# Editing a minibinder against a DUF3077 protein

The target is a DUF3077 domain-containing protein from Gammaproteobacteria, possibly a single domain of it.

Target sequence: MTLDTTPRTSRPSTAHAHFGTCHDAHPPMFSVHAGIDGEDALVCAVAALQAAYETNAMALEKASEPLRSLLVATENSLEKGLALASAVLDGIERG

Its site is a helical surface rich in alanine and leucine. The binder is an 86-residue minibinder that faces it with helices 1 and 2.

Starting binder: MSTSSLVLKAIIAILKFIKAFLKSSGASPELLEVLLEILENAKKILKYLAEEIEDDEEKQEAEEELSRRVERLEKYIKEKIEEKKS

Predicted starting complex, target first:
């Protein structure tokens, strides 16, 4: 029978996490606070991205072809990711 | 530090930030596509390193583990993109 509940809560965790997220089937009690906790997680993700960018740049300084071209491509994609993530953060911080 | 060691460290850092973005629930479809670009490049880099790392068993094991993680994350992100299509 079709589910009466909204599909956004019943599908994602069980369908993708195998079935091993929680064998007691209780909801998580330490959920993130709406908005604020999401912003903190995104800030941490951007910091991790910046660290990856810097480490890739260090490798690029030492690399020769063909590895160097692959690292340049990676750098370009990291810059895109940073720009997109920073725009989201700027939108949140401005309100 | 050798070039190959720095590259492996860079890929480790890349996988860390990708996992962090996926946990944040803030990744737009556009950002998810960029993460796939990064993973595809990481796969090419690891394939190159697998051919170049001959005498270092620790680096070979690290390369193999990172390759598996890249493939798992790539699959996960492709599934997420399909779920977020609107």
């Amino acid at each position: 029978m079709t589910l009466d509940t909204t599909p956004r809560t019943s599908r994602p965790s069980t369908a993708h996490a195998h079935f091993g997220t929680c064998h007691d089937a209780h909801p998580p009690m330490f959920s993130v606070h709406a908005g604020i906790d999401g912003e903190d997680a995104l800030v941490c993700a951007v910091a991790a991205l910046q660290a990856a960018y810097e480490t890739n740049a260090m490798a690029l300084e030492k690399a020769s072809e063909p590895l160097r071209s692959l690292l340049v491509a990676t750098e370009n994609s990291l810059e895109k990711g940073l720009a997109l993530a920073s725009a989201v953060l700027d939108g949140i911080e401005r309100g | 530090m050798s070039t190959s060691s720095l590259v492996l460290k860079a890929i480790i850092a890349i996988l860390k930030f990708i996992k962090a973005f996926l946990k944040s629930s803030g990744a737009s479809p556009e950002l998810l596509e960029v993460l796939l670009e990064i993973l595809e490049n990481a796969k090419k880099i690891l394939k190159y390193l697998a051919e170049e790392i001959e005498d270092d068993e620790e680096k070979q094991e690290a390369e193999e583990e990172l390759s598996r993680r890249v493939e798992r994350l790539e699959k996960y992100i492709k599934e997420k993109i399909e779920e977020k299509k609107s």

All structures and outcomes here are computed, not measured, and may be mistaken. Each trial edits the working design, the best binder so far, and is compared with it.

## Trial 1

Q: Binder Val7, in helix 1, rests against target Leu67. What would you expect from Val7Ile?

A: Expect much weaker binding. Ile7 reaches target Leu71 as well as Leu67, but binder Ile45 loses Leu67. The extra carbon may disturb a snug fit between the helices. The edit is dropped.

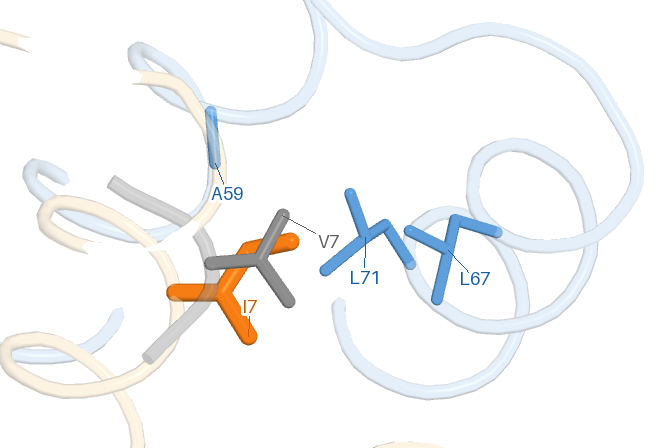
Val7Ile near target Ala59, Leu67 and Leu71, with the old side chain gray, the new one orange and target residues blue. Only one of the repeated predictions is pictured each time, with dashes for its possible hydrogen bonds; only those that persist from model to model count as bonds in the text.

## Trial 2

Q: Binder Tyr48, in helix 2, lies on target Pro66 and Leu67. Is Tyr48Glu affinity-enhancing, affinity-reducing or neutral?

A: Strongly affinity-reducing, by prediction, and no reliable pose emerges. A charged carboxylate is probably a poor substitute for a ring covering nonpolar residues. Tyr48 stays.

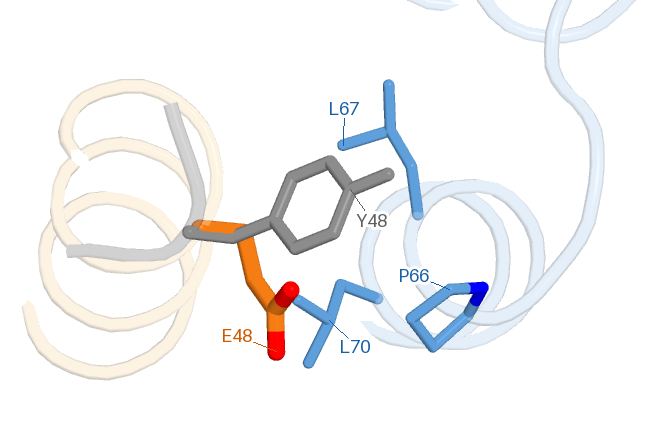
Tyr48Glu overlaid on the earlier pose, beside target Pro66, Leu67 and Leu70.

## Trial 3

Q: In binder helix 1, Leu6 touches target Met58, Ala59 and Lys62, while Phe21 touches Leu42, Ala45, Val46, Leu49 and Ala85. Binder Glu83, in helix 3, has no lasting contact. Does Leu6Ile + Phe21Trp + Glu83Asn improve binding?

A: No, predicted binding worsens. Ile6 keeps the same partners and Asn83 has none. Trp21 gains target Gly81 but loses Val46 and Leu49, and binder Phe17 loses target Ala52. The larger ring may fit poorly, though it is not tested alone. None is kept.

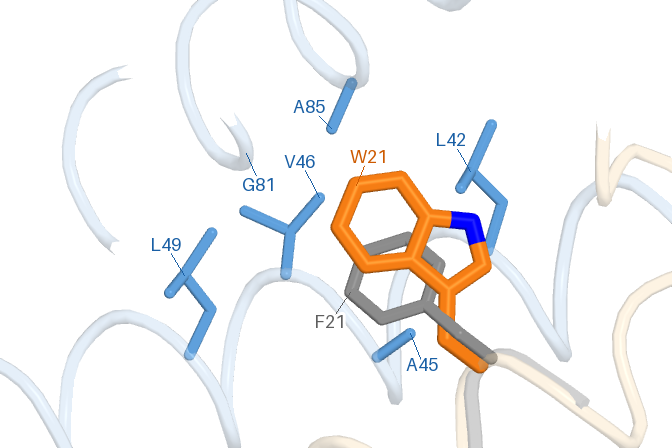
Phe21Trp among target Leu42, Ala45, Val46, Leu49, Gly81 and Ala85.

## Trial 4

Q: Binder Lys44, in helix 2, leans on target Leu70. Would Lys44Glu hurt the binder's grip?

A: No, predicted binding holds about steady. Glu44 still touches Leu70, suggesting that the side chain's carbon stem matters more than its charge. The working design keeps Lys44.

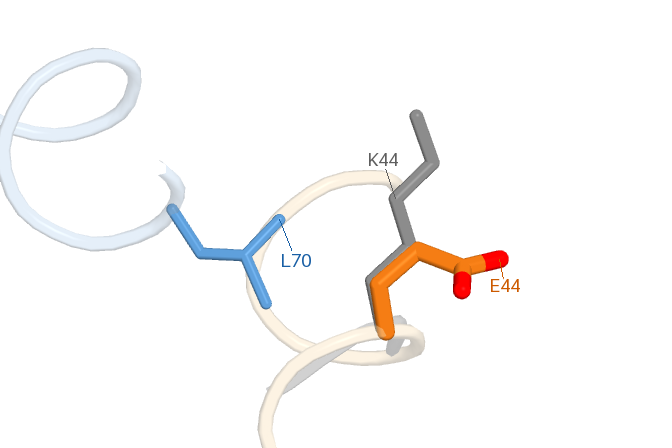
Lys44Glu beside target Leu70.

## Trial 5

Q: Binder Ala13 touches target Ala52. In binder helix 2, Val34 rests on target Lys80, while Glu37 forms a salt bridge with that lysine and a hydrogen bond to Ser77. How does Ala13Asn + Val34Asn + Glu37Ile look for binding?

A: Very poor in the model, with no dependable placement. Isoleucine can make neither of the glutamate's polar bonds, a plausible cause, but the edits cannot be separated. All are discarded.

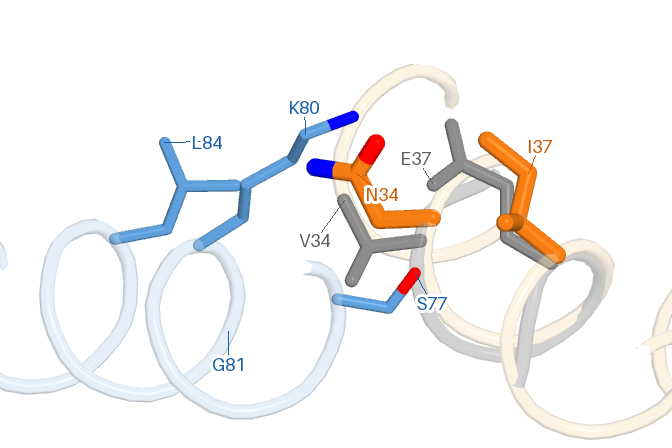
Val34Asn + Glu37Ile overlaid on the earlier pose, near target Ser77, Lys80, Gly81 and Leu84.

## Trial 6

Q: Binder Phe17 contacts target Ala48, Leu49, Ala52 and Leu78. Binder Phe21 covers the adjoining patch around target Ala45, and Tyr48 covers target Pro66 and Leu67. Is Phe17Tyr + Phe21Ile + Tyr48Met expected to keep, gain or lose binding?

A: It is predicted to lose binding. Tyr17 trades Ala52 for Ala45 and Met48 adds target Leu70, but Ile21 retains only Ala45. Thinner packing at position 21 may contribute. The set is dropped.

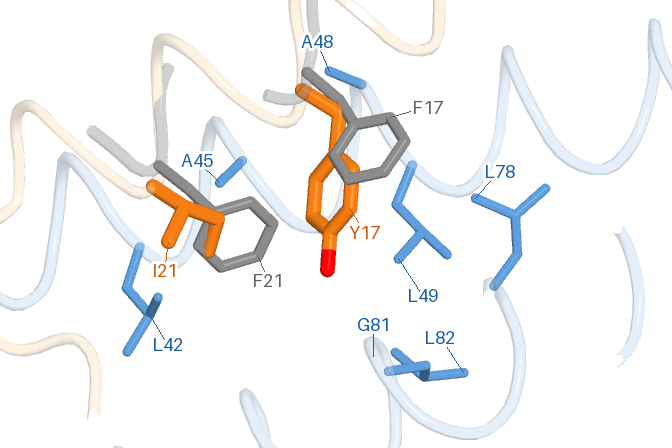
Phe17Tyr + Phe21Ile with target Leu42, Ala45, Ala48, Leu49, Leu78, Gly81 and Leu82.

## Trial 7

Q: Binder Thr3 touches target Lys62 and Ala63, Phe17 sits by target Leu49 and Leu78, and Lys44 meets target Leu70. What would you expect from Thr3Val + Phe17Tyr + Lys44Met?

A: Expect far weaker binding. Val3 and Met44 keep their partners. Tyr17 gains target Ala45 but loses Ala52 and Leu78, and binder Phe21 loses target Val46 and Leu49. New contacts from binder Ile14 and Asn41 apparently do not compensate. A hydroxyl may be unwelcome in this oily patch, though Phe17Tyr is not isolated. Nothing carries forward.

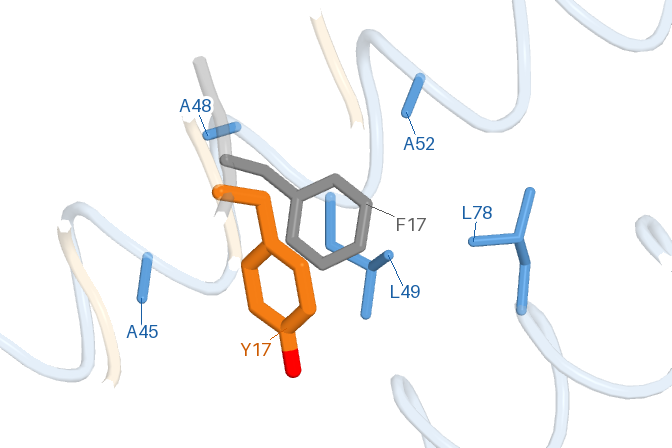
Phe17Tyr among target Ala45, Ala48, Leu49, Ala52 and Leu78.

## Trial 8

Q: Binder Leu6 lies on target Met58, Ala59 and Lys62, Ile14 grazes target Ala52, Thr74 and Leu78, and Ile38 meets target Ser77 and Leu78. How would you classify Leu6Ala + Ile14Ala + Ile38Val?

A: As sharply affinity-reducing in the prediction. The binder shifts: Ala6 only brushes target Thr55, Ala14 moves onto target Ala48 and Leu49, and Val38 loses Leu78. Binder Met1 also loses its backbone hydrogen bond to Lys62. Shrinking these side chains together probably removes bulk that holds the helices in position. The working design stands.

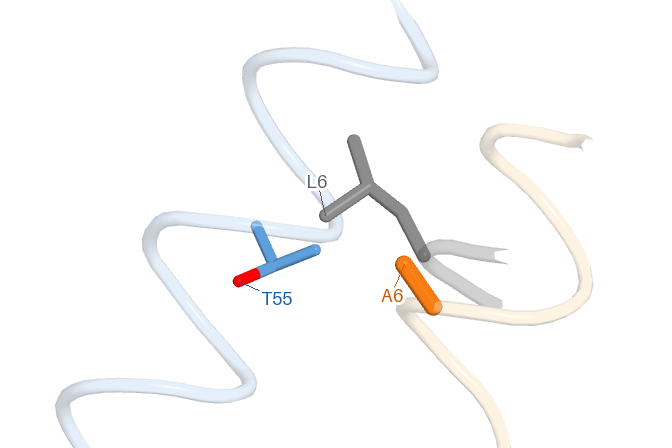
Leu6Ala near target Thr55, with the old binder superposed on the new pose.

## Trial 9

Q: Binder Leu31, in helix 2, touches target Gly81 and Leu84, Glu37 pairs with target Lys80, and Glu79, in helix 3, makes no steady contact. Does Leu31Ile + Glu37Arg + Glu79Gln improve binding?

A: No, modelled binding is much worse and the pose is uncertain. Arginine would replace a salt bridge with repulsion from Lys80, although the other edits may contribute. None is retained.

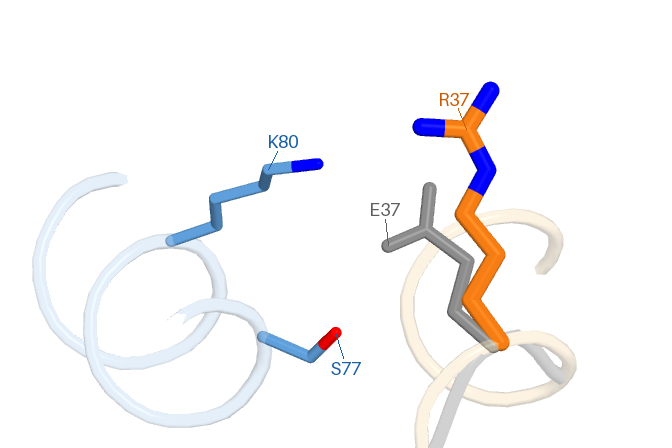
Glu37Arg overlaid on the earlier pose, beside target Ser77 and Lys80.

## Trial 10

Q: Binder Glu30, in helix 2, touches target Leu84. Would Glu30Arg hurt the binder's grip?

A: Yes, severely, according to the prediction, and no trustworthy complex forms. The Leu84 contact does not explain this; added positive charge in the region of target Lys80 is one possibility. Glu30 stays.

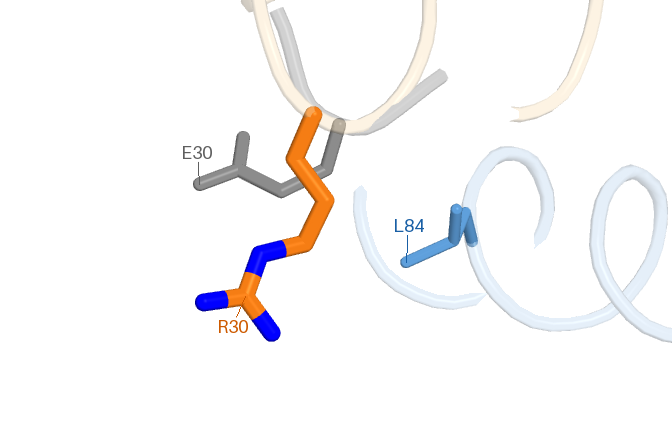
Glu30Arg overlaid on the earlier pose, beside target Leu84.

## Trial 11

Q: Binder Lys9 skims target Thr55, Phe21 covers the patch around target Val46 and Leu49, and Glu30 meets target Leu84. How does Lys9Leu + Phe21Glu + Glu30Phe look for binding?

A: Predicted binding deteriorates badly, leaving no credible pose. Burying a carboxylate in that nonpolar patch would be costly, but losing Glu30 could also matter. The edits are set aside.

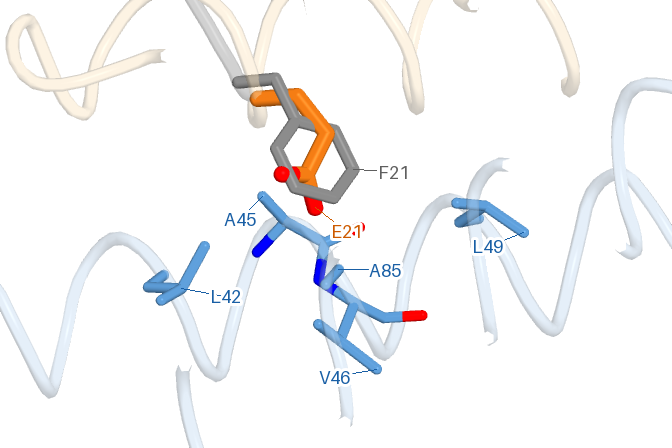
Phe21Glu overlaid on the earlier pose, among target Leu42, Ala45, Val46, Leu49 and Ala85.

## Trial 12

Q: Binder Ile45, in helix 2, sits against target Leu67 and Leu70. Is Ile45Leu expected to keep, gain or lose binding?

A: It is predicted to gain binding. Leu45 gives up Leu67, keeps Leu70 and reaches target Leu71 and Thr74. Binder Ile14, Phe17 and Ala20 pick up target Leu78, Ala45 and Cys44 respectively, while Thr3 loses its contacts and Phe17 loses target Ala52. Leucine branches farther from the backbone, which probably lets the same bulk seat better. This becomes the working design.

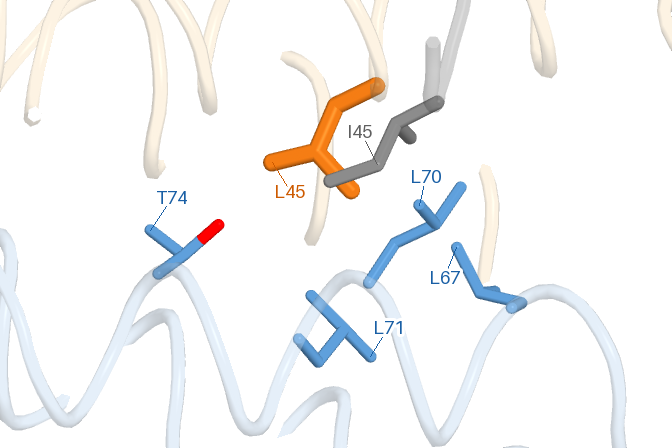
Ile45Leu with target Leu67, Leu70, Leu71 and Thr74.

## Trial 13

Q: Along binder helix 2, Leu31 touches target Leu84, Ile38 touches Ser77 and Leu78, and Lys44 touches Leu70. What would you expect from Leu31Asp + Ile38Pro + Lys44Arg?

A: Expect much weaker binding, with no settled pose. Proline may break the helix, and aspartate puts charge against a leucine; either could be responsible. None is adopted.

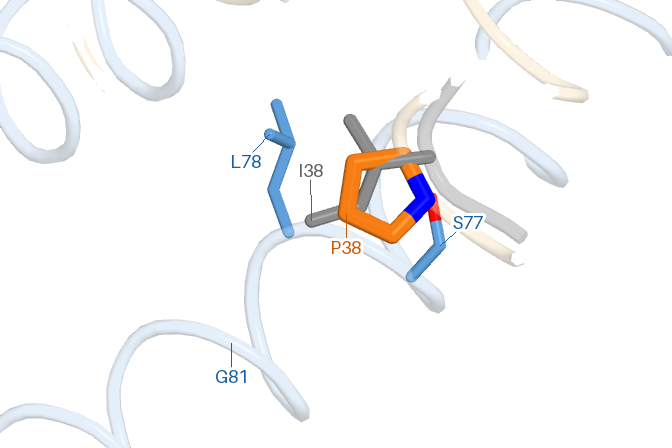
Ile38Pro overlaid on the earlier pose, near target Ser77, Leu78 and Gly81.

## Trial 14

Q: Binder Ser24, late in helix 1, contacts target Gly38, Ala41 and Leu42. Is Ser24Val affinity-enhancing, affinity-reducing or neutral?

A: About neutral, as computed. Val24 keeps Ala41 and Leu42. Binder Phe21 gains target Val88, while Ala20 loses target Cys44. These small exchanges seem to cancel, and Ser24 remains.

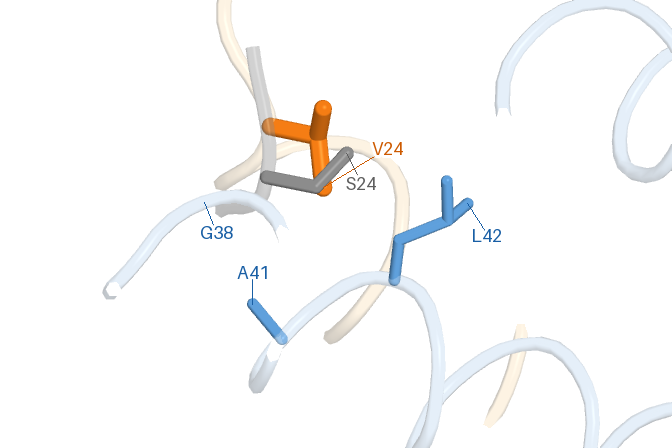
Ser24Val near target Gly38, Ala41 and Leu42.

## Trial 15

Q: In binder helix 1, Ala13 touches target Ala51 and Ala52, Lys19 has no regular partner, and Ala20 touches target Cys44 and Ala45. Does Ala13Asn + Lys19Asn + Ala20Ile improve binding?

A: Yes, predicted binding improves. Asn13 keeps both alanines, Asn19 stays clear of the target, and Ile20 meets target Ala41 and Ala45. Binder Leu6 gains target Thr55 and Phe17 gains Ala85, while Ser24 loses Gly38. Isoleucine may fill space above the small alanines, but no edit earns separate credit. Ala13Asn's presence here suggests it was not the main problem in trial 5. All three join the working design.

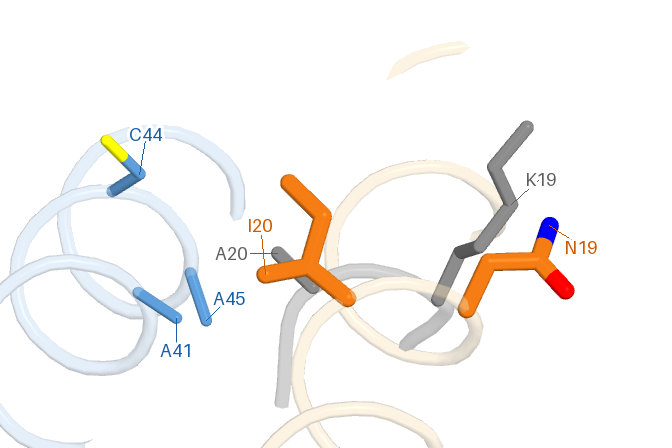
Ala20Ile + Lys19Asn near target Ala41, Cys44 and Ala45.

## Trial 16

Q: Binder Ser24 now only grazes target Gly38 and Ala41. Would Ser24Thr hurt the binder's grip?

A: No, computed binding is roughly unchanged. Thr24 lightly brushes target Ala41 and Leu42, so this position seems peripheral. Ser24 stays.

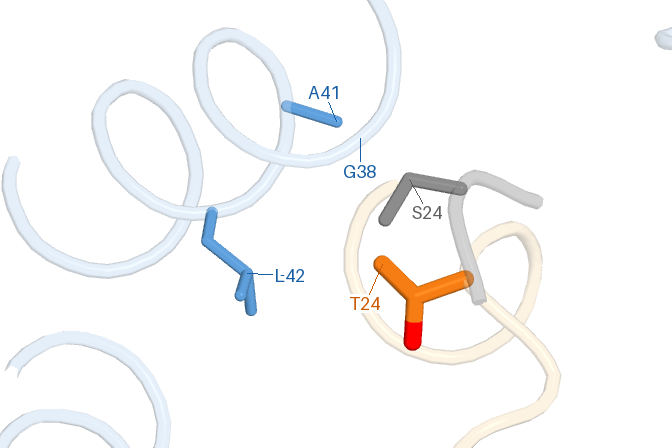
Ser24Thr near target Gly38, Ala41 and Leu42.

## What the target wants

The best design comes from trial 15 and carries Ala13Asn + Lys19Asn + Ala20Ile + Ile45Leu. It is predicted to bind better than the start, with a confidently modelled interface.

Final binder: MSTSSLVLKAIINILKFINIFLKSSGASPELLEVLLEILENAKKLLKYLAEEIEDDEEKQEAEEELSRRVERLEKYIKEKIEEKKS

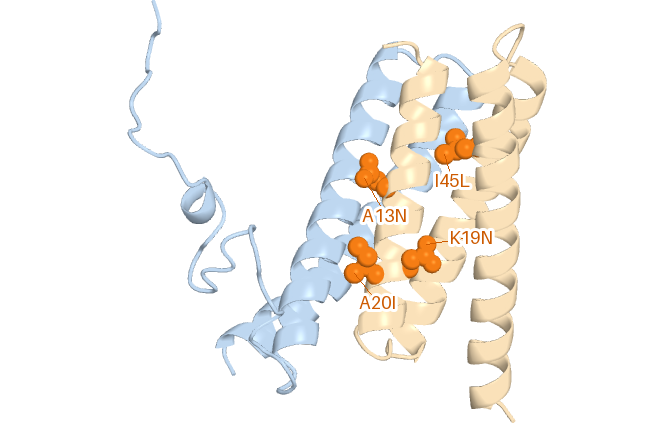
The final complex, with the target pale blue, the binder pale orange and side chains that differ from the start as orange spheres.

The predictions favor closely fitted nonpolar side chains. In binder helix 1, these are Leu6 by target Met58, Val7 on target Leu67, and Phe17, Ile20 and Phe21 around target Ala45. In helix 2, they are Leu31 on target Leu84, Ile38 on target Leu78, and Leu45 and Tyr48 along the target stretch from Pro66 to Thr74. Shape matters: leucine beats isoleucine at 45, and valine beats it at 7.

The polar links worth preserving appear to be binder Glu37's salt bridge to target Lys80 and binder Asn41's hydrogen bonds to target Ser77 and the Ala73 backbone. Binder position 24 tolerates valine or threonine, and 44 tolerates glutamate.

The predictions argue against glutamate at binder position 48 and arginine at 30. Less certainly, since the evidence comes from combined edits, they discourage replacing Phe17, Phe21 or Glu37, shrinking several interface side chains at once, and putting proline in helix 2.